The surface our binder covers has two parts: a helix with a hydrophobic face and acidic residues along its rim, and next to it a short loop running into a strand, whose backbone is open to hydrogen bonding. It belongs to a HicB-like antitoxin domain protein from Frankia, and the binder is an 81-residue minibinder. Every structure and binding outcome we discuss is a computed prediction, with nothing measured in the laboratory.

Here is the target: MSAAWKQTTMTIRSADQVYTIRIETAEIDGGYIAEVLELPGCVSQGDSLDETVDNIIDAMILVLEVQSGQHLSVGRHEQPDADRLPTELTVPVRVAA

And here is the starting binder: MIKYGNLELTVEEIKLAFERPEEAAELLRKKDPDATVQVKNGAVVVEKPRYPPIYFREKENGKKVFSGGREFFKEVIKELR

Predicted structure:
């Protein structure tokens, strides 16, 4: 994916939940801003796509923990490339003991 | 100065929310009595009517995670640079 694109989407799947991540390029300094369309107020950013995905997952977990009152843990998931997004990423999320 | 509705947040207040969430929550409740301010799972959560909630948390590894509406988020990034 070249730096010419302005925005794209990716799907995060966790158990029976599906989240749509909209990612856009930041024109001024480069980098990316991501938001979870199903979770209002869930936004993050990064200097590379892999960092951006890591950060939006962190933001997702924060929002979900606040909404549920539970502690959540993230299981192993595919690491995106620094300049390439998968179409879908499976991110196991479970209630932590 | 970053605006969340009519609440104006300073960079110092945002840093306090990461570092001392209980202290920040008490300060913000006094600053804007119309806001609902909670500390949940180590995160400061500020809610106002008609605005997306805003969240601030520092993880145990020192990483700062914050979130909120898109426009709020962009302003925080700009001020923290």
């Amino acid at each position: 994916m070249s730096a010419a694109w302005k925005q794209t989407t990716m799907t995060i799947r966790s158990a029976d939940q599906v989240y749509t991540i909209r990612i856009e390029t930041a024109e001024i300094d480069g980098g990316y801003i991501a938001e979870v369309l199903e979770l209002p107020g869930c936004v993050s950013q990064g200097d590379s796509l892999d960092e951006t995905v890591d950060n939006i997952i962190d933001a997702m977990i924060l929002v979900l923990e606040v909404q549920s009152g539970q502690h959540l843990s993230v299981g192993r998931h595919e690491q995106p490339d620094a300049d390439r997004l998968p179409t879908e990423l499976t991110v196991p999320v479970r209630v932590a003991a | 100065m970053i605006k969340y509705g009519n609440l104006e947040l300073t960079v110092e207040e945002i840093k306090l929310a990461f570092e001392r969430p209980e202290e920040a929550a008490e300060l913000l409740r006094k600053k804007d009595p119309d806001a609902t301010v909670q500390v949940k799972n180590g995160a400061v959560v500020v809610e106002k009517p008609r605005y997306p909630p805003i969240y601030f948390r520092e993880k145990e590894n020192g990483k700062k995670v914050f979130s909120g509406g898109r426009e709020f988020f962009k302003e925080v990034i700009k001020e923290l640079r």

At the outset, binder Val45, Tyr55 and Val65 lie against the target helix, between them covering its Leu62, Val63 and Val66. Binder Arg57, Lys59 and Lys63 pair with the acidic rim. Binder Ser67 and Gly68 hydrogen-bond to the target's backbone, and a binder helix lays Phe73 across the target strand. Each trial makes one or more swaps in the best binder so far, which we call the baseline.

We begin with Arg57→Val, in the binder's fifth strand, and in the prediction this variant looks like a worse binder than the baseline. Arginine rests on target Leu62 and forms a salt bridge with target Glu65; the short, branched valine keeps only the first contact. Farther off, binder Lys40 loses its hydrogen bond to the backbone of target Val66, and binder Ile77 leaves target Gln45. We keep the arginine.

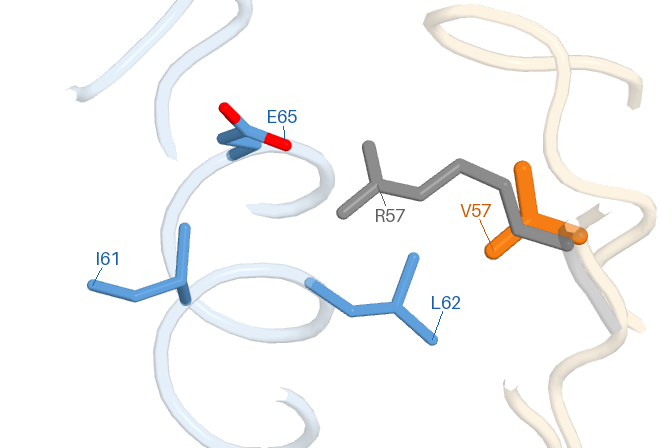
Arg57→Val beside target Ile61, Leu62 and Glu65, with the old side chain gray, the new one orange and target residues blue, as in every close-up. Only one of the repeated predictions is pictured each time, with dashes for its possible hydrogen bonds; a bond that most other predictions lack is treated as absent in the text.

Make the swap Arg57→Leu instead, and the binder ends up with about the same predicted affinity as the baseline, which stays in place. Leucine also holds target Leu62 and gives up the salt bridge, so that charge pair seems dispensable. Valine's trouble may lie in its shorter reach or its branching near the backbone.

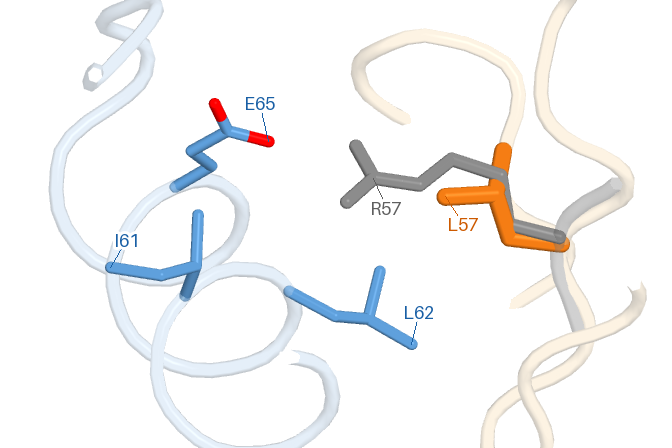
Arg57→Leu with target Ile61, Leu62 and Glu65.

Should we make Ser67→Thr, in the sixth strand, recognition of the target is expected to improve. Threonine preserves serine's hydrogen bonds to the backbone of target Gly41 and Val43, and adds contact with target Ala59. Its extra methyl group plausibly fills a small gap there. Although binder Lys40 loses its hydrogen bond and binder Lys74 its salt bridge to target Glu24, this becomes our baseline.

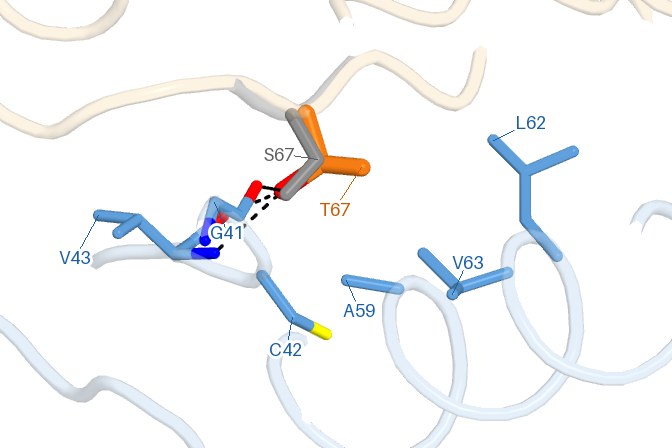
Ser67→Thr among target Gly41, Val43, Ala59 and their neighbors.

With Thr67→Trp, Gly68→Thr and Lys74→Leu together, the binder is predicted to hold the target far less firmly. No reliable bound arrangement emerges, so we have no new contacts to inspect. Binder Thr67 and Gly68 both bond to target Gly41 in the baseline, whereas binder Lys74 only grazes target Ile33. Crowding near the target loop is a reasonable guess, but we cannot separate the swaps.

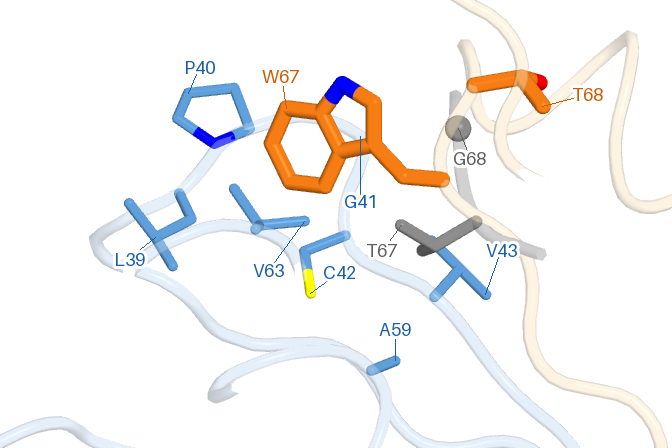
Thr67→Trp and Gly68→Thr near target Pro40, Gly41, Val43 and Ala59.

Once Gly69→Pro is introduced, in the loop before the binder's third helix, the modelled binding becomes tighter. The contacts do not explain this: both residues merely brush target Gly41, and salt bridges from binder Arg70 to target Glu35 and binder Arg81 to target Asp29 disappear. Proline may stiffen the loop in a useful shape. We carry it forward with Thr67.

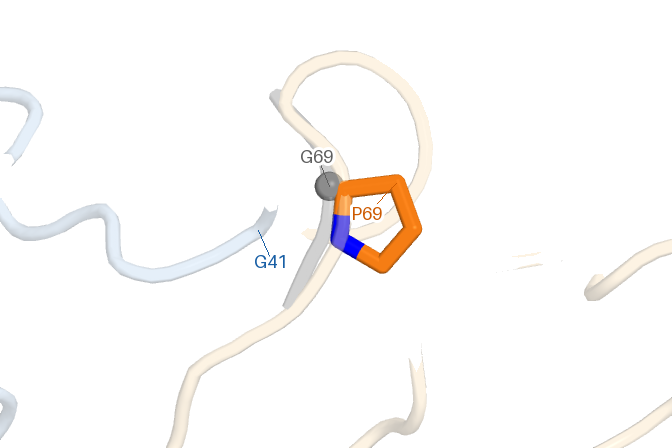
Gly69→Pro next to target Gly41.

The variant combining Lys59→Leu, Thr67→Met and Phe73→Tyr looks, by computation, like a far worse binder than the baseline. Leucine forfeits the salt bridge to target Asp58. Methionine touches target Cys42, Ala59, Leu62 and Val63 but lacks threonine's hydrogen bonds. Tyrosine stays on the target strand and adds a bond to the backbone of its Gln45. The new contacts apparently cannot repay the polar ones lost.

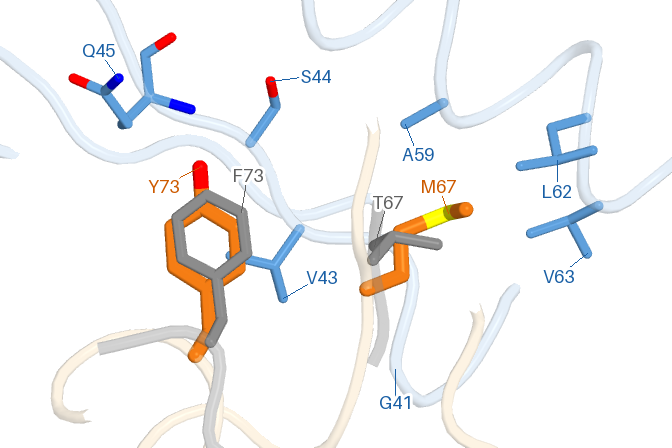
Thr67→Met and Phe73→Tyr with target Gly41, Val43, Gln45 and Ala59.

Swap in Asn41→Leu, Gly68→Ala and Phe73→Pro, and predicted binding ends up much like the baseline's. Leucine, in a binder loop, trades hydrogen bonds to the backbone of target Glu65 and Gln70 for packing against target Glu65, Gly69 and His71. Proline gives up the aromatic ring's hold on the target strand, and alanine bonds to target Val43 and Gln45 instead of Gly41. The binder shifts position, losing its Lys59 salt bridge while pairing its Lys78 with target Asp47. Gains and losses seem to cancel, and we keep none of these swaps.

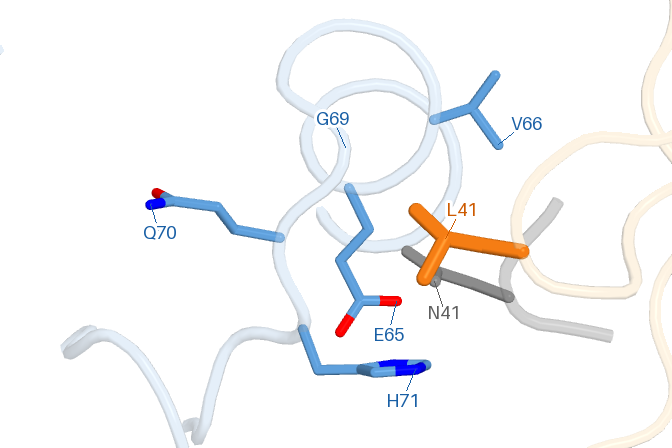
Asn41→Leu beside target Glu65, Gly69, Gln70 and His71.

Should Ala43→Gln, Phe66→Trp and Phe73→Trp be made, recognition is predicted to deteriorate sharply. In the baseline, binder Ala43 and Phe66 hardly reach the target, while Phe73 lies across target Val43, Ser44 and Gln45. The variant cannot be placed with confidence. All three side chains grow, so excess bulk is a possible cause.

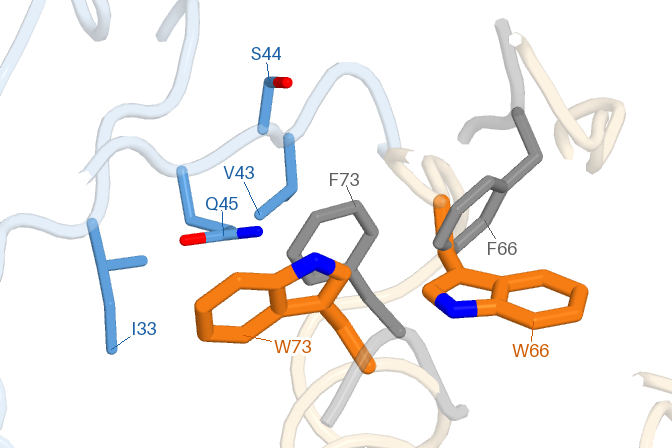
Phe73→Trp and Phe66→Trp near target Ile33, Val43, Ser44 and Gln45.

With Arg57→Val, Thr67→Val and Arg70→Val, the computed grip on the target is much less firm. Valine has nearly threonine's shape but no hydroxyl, and binder position 67 loses its hydrogen bonds. Removing the arginines breaks salt bridges to target Glu65 and Glu24, and binder Val45 and Tyr55 lose some contact with the target helix. Any of these losses could contribute.

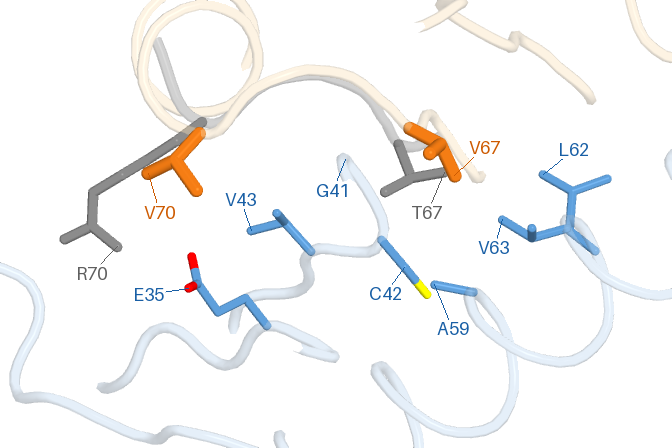
Thr67→Val and Arg70→Val with target Glu35, Gly41, Val43 and Val63.

Once Lys63→His, Thr67→His and Arg70→Lys go in, we expect a far weaker binder, and no dependable complex appears. The swaps disturb three polar sites: binder Lys63 at target Asn55 and Asp58, binder Thr67 at the target backbone, and binder Arg70 at target Glu24. Lysine conserves arginine's charge, but histidine is usually neutral and is bulkier than threonine, so it may suit neither of its positions.

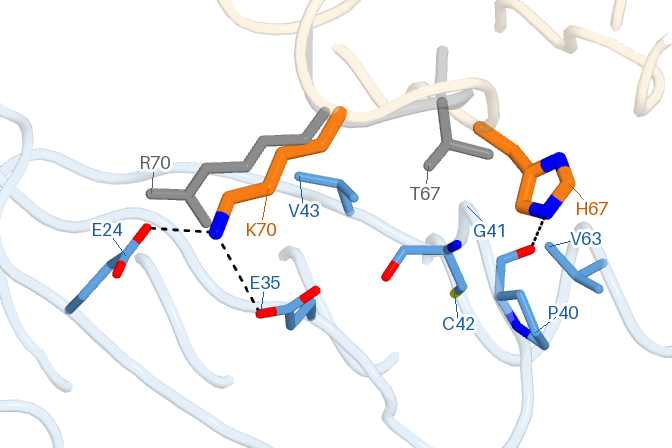
Thr67→His and Arg70→Lys near target Glu24, Glu35, Gly41 and Val43.

In the next trial, the Thr67→Pro variant is modelled as a worse binder than the baseline. Proline nestles against target Ala59, Leu62 and Val63 but cannot donate a hydrogen bond, and the links to target Gly41 and Val43 vanish. Binder Arg70 regains target Glu35, while binder Lys74 leaves target Ile33. Hydrophobic contact alone seems a poor substitute for the hydroxyl.

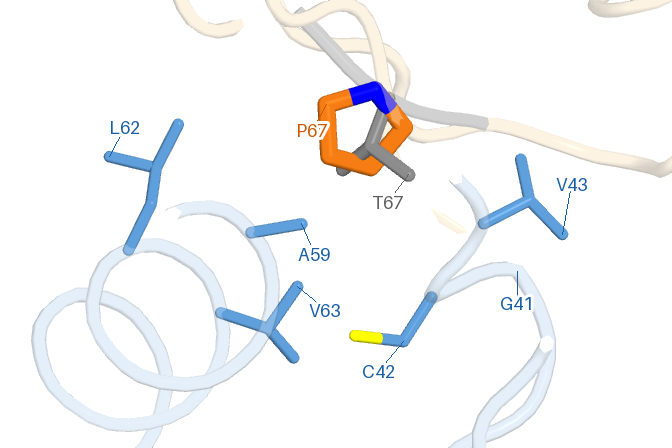
Thr67→Pro among target Gly41, Val43, Ala59, Leu62 and Val63.

Swap in Arg57→Tyr and the design is predicted to bind about as well as the baseline, so arginine stays. Tyrosine leans on target Leu62 without the salt bridge, and binder Asn41 loses its bond to the backbone of target Glu65. As with leucine, a side chain longer than valine appears sufficient, charged or not.

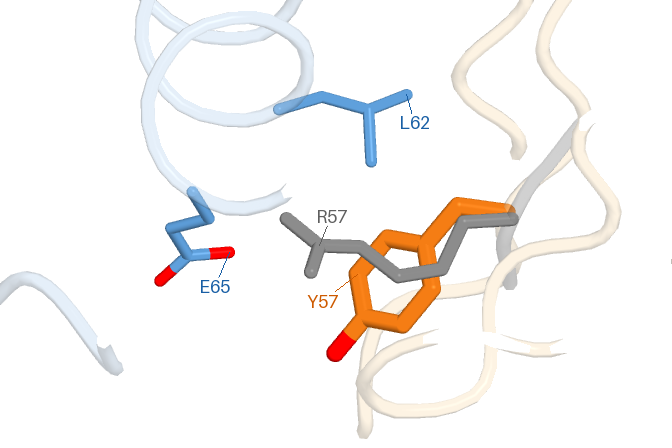
Arg57→Tyr beside target Leu62 and Glu65.

Should Thr67→Met be made by itself, predicted recognition deteriorates severely, with no convincing placement on the target. We have met this swap in company, and now we see that it can do great harm alone. Methionine has no hydroxyl for target Gly41 and Val43, and is probably too long for the space beside target Ala59.

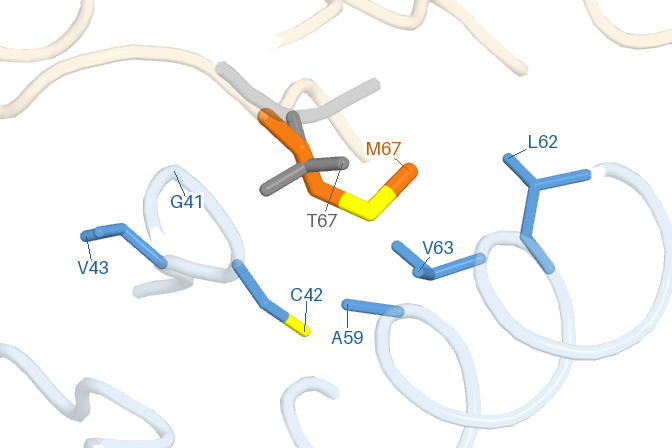
Thr67→Met with target Gly41, Cys42, Val43 and Ala59.

With Lys59→Asn, in the fifth strand, the modelled binder holds the target about as firmly as before. The shorter, neutral asparagine loses the salt bridge to target Asp58, and binder Lys63 drops its hydrogen bond to target Asn55. Lys63 still pairs with that same aspartate, which may cushion the loss. The baseline is unchanged.

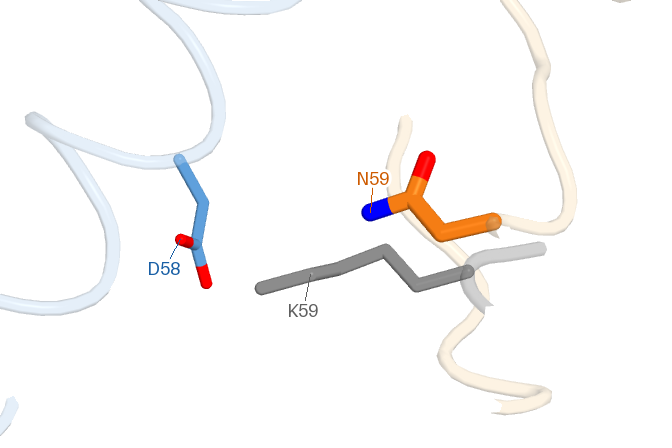
Lys59→Asn next to target Asp58.

Once Val65→Phe is introduced, in the sixth strand, predicted binding becomes far weaker. Valine sits against target Asp58 and Leu62, whereas phenylalanine keeps only Asp58. Binder Thr67 also comes away from target Ala59, and binder Lys63 loses its bond to target Asn55. The ring seems too large, perhaps propping this strand off the target helix.

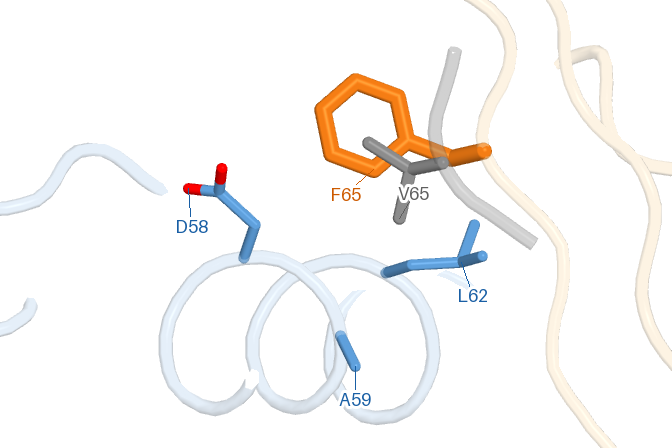
Val65→Phe beside target Asp58, Ala59 and Leu62.

The variant carrying Pro52→Ala, Arg57→Lys and Lys74→Asn looks like a better binder in the prediction. Alanine, in a binder loop, only skims target Pro40 and Gly41, where proline rests against them. Lysine keeps target Leu62 without bridging to Glu65, and asparagine lets go of target Ile33. These thinner contacts do not account for the gain, and no single swap can claim it. All three enter the baseline.

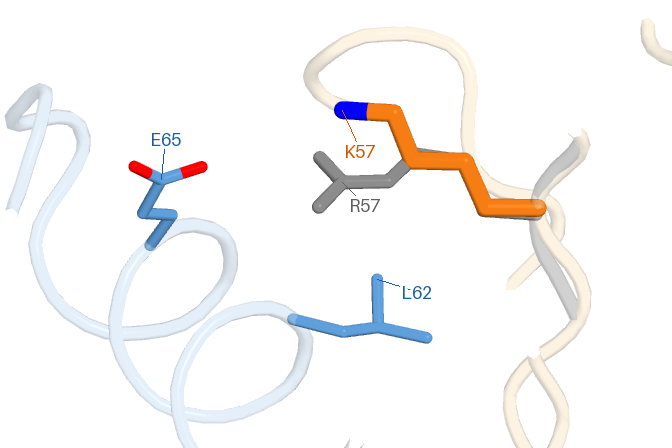
Arg57→Lys with target Leu62 and Glu65.

Swap in Tyr55→Ser, Lys59→Tyr and Gly68→Leu, and we end up with a much weaker predicted binder, whose position on the target is uncertain. Serine is probably too small to replace tyrosine over target Leu62, Val63 and Val66, and leucine may crowd the backbone bond to target Gly41. The lysine that pairs with target Asp58 goes too, though its replacement by asparagine is tolerated.

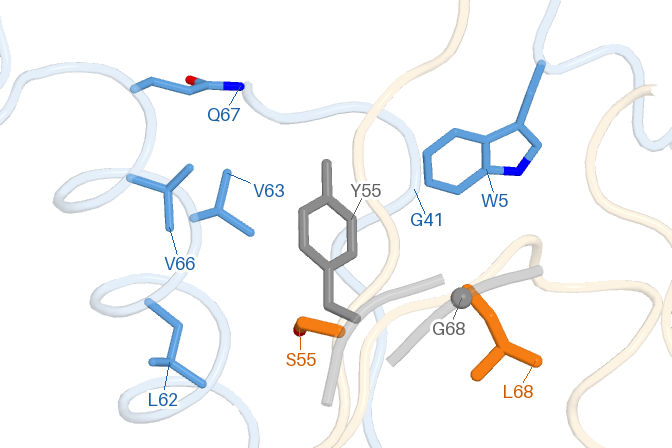
Tyr55→Ser and Gly68→Leu near target Gly41, Leu62, Val63 and Val66.

Should we make Thr67→Gln, recognition is expected to fall steeply, again without a trustworthy bound structure. Glutamine can form hydrogen bonds, so polarity alone seems insufficient. Its amide probably sits too far out to reproduce threonine's bonds to target Gly41 and Val43.

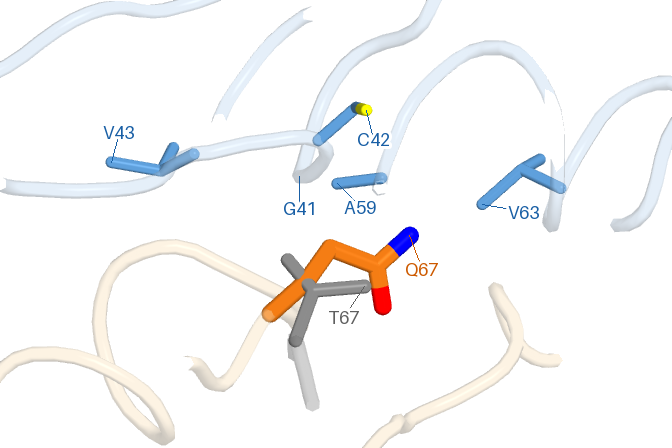
Thr67→Gln among target Gly41, Val43, Ala59 and Val63.

With Arg81→Tyr, at the binder's C-terminus, the computed hold on the target is less firm. In the current baseline, arginine once again forms a salt bridge with target Asp29, while tyrosine finds no lasting partner. A long, positive side chain seems useful beside this acidic loop residue, and we retain it.

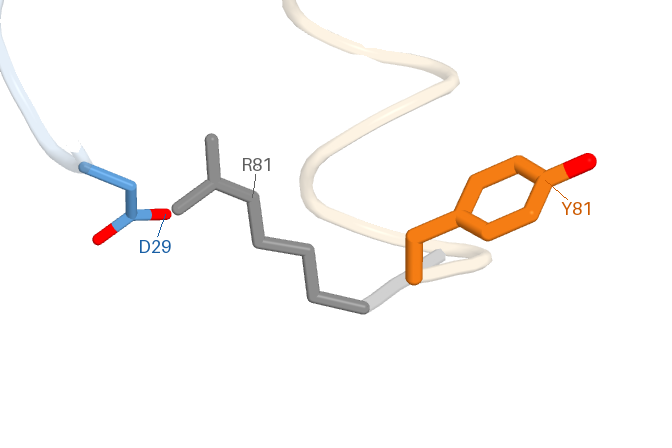
Arg81→Tyr next to target Asp29.

The best design overall therefore carries Pro52→Ala, Arg57→Lys, Ser67→Thr, Gly69→Pro and Lys74→Asn. It is predicted to bind far better than the starting design, and its interface is modelled with confidence.

Here is its sequence: MIKYGNLELTVEEIKLAFERPEEAAELLRKKDPDATVQVKNGAVVVEKPRYAPIYFKEKENGKKVFTGPREFFNEVIKELR

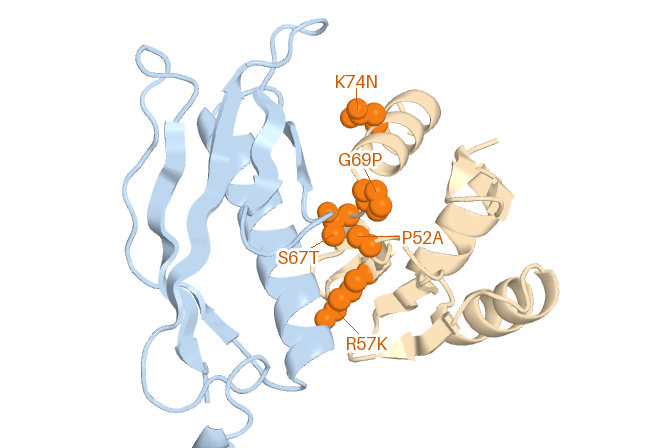
The whole final complex, with the target pale blue, the binder pale orange and side chains that differ from the start as orange spheres.

So what does this target want? Most clearly, the predictions favor a small hydroxyl-bearing residue at binder position 67, preferably threonine, which bonds to the backbone of target Gly41 and Val43 while touching Ala59. They disfavor proline there, and strongly disfavor methionine and glutamine. Valine, histidine and tryptophan appear only in combinations, all of which fare badly. In the adjoining binder loop, the favored design has Gly68, bonded to target Gly41, followed by proline.

Against the target helix, the predictions favor closely fitted hydrophobic side chains: binder Val45, Tyr55 and Val65, the last of which should not grow to phenylalanine. Binder position 57 covers target Leu62 with arginine, lysine, leucine or tyrosine, while valine does worse. Binder Phe73 and Ile77 cover the target strand, although no trial isolates either.

Around the edge, the favored design meets acid with base: binder Lys59 and Lys63 at target Asp58, binder Arg70 at target Glu24 and Glu35, and binder Arg81 at target Asp29. The salt bridges from binder positions 57 and 59 each look expendable, whereas Arg81 looks worth keeping. Above all, the predictions favor keeping binder positions 65 and 67 compact, so that the binder can reach the target's backbone.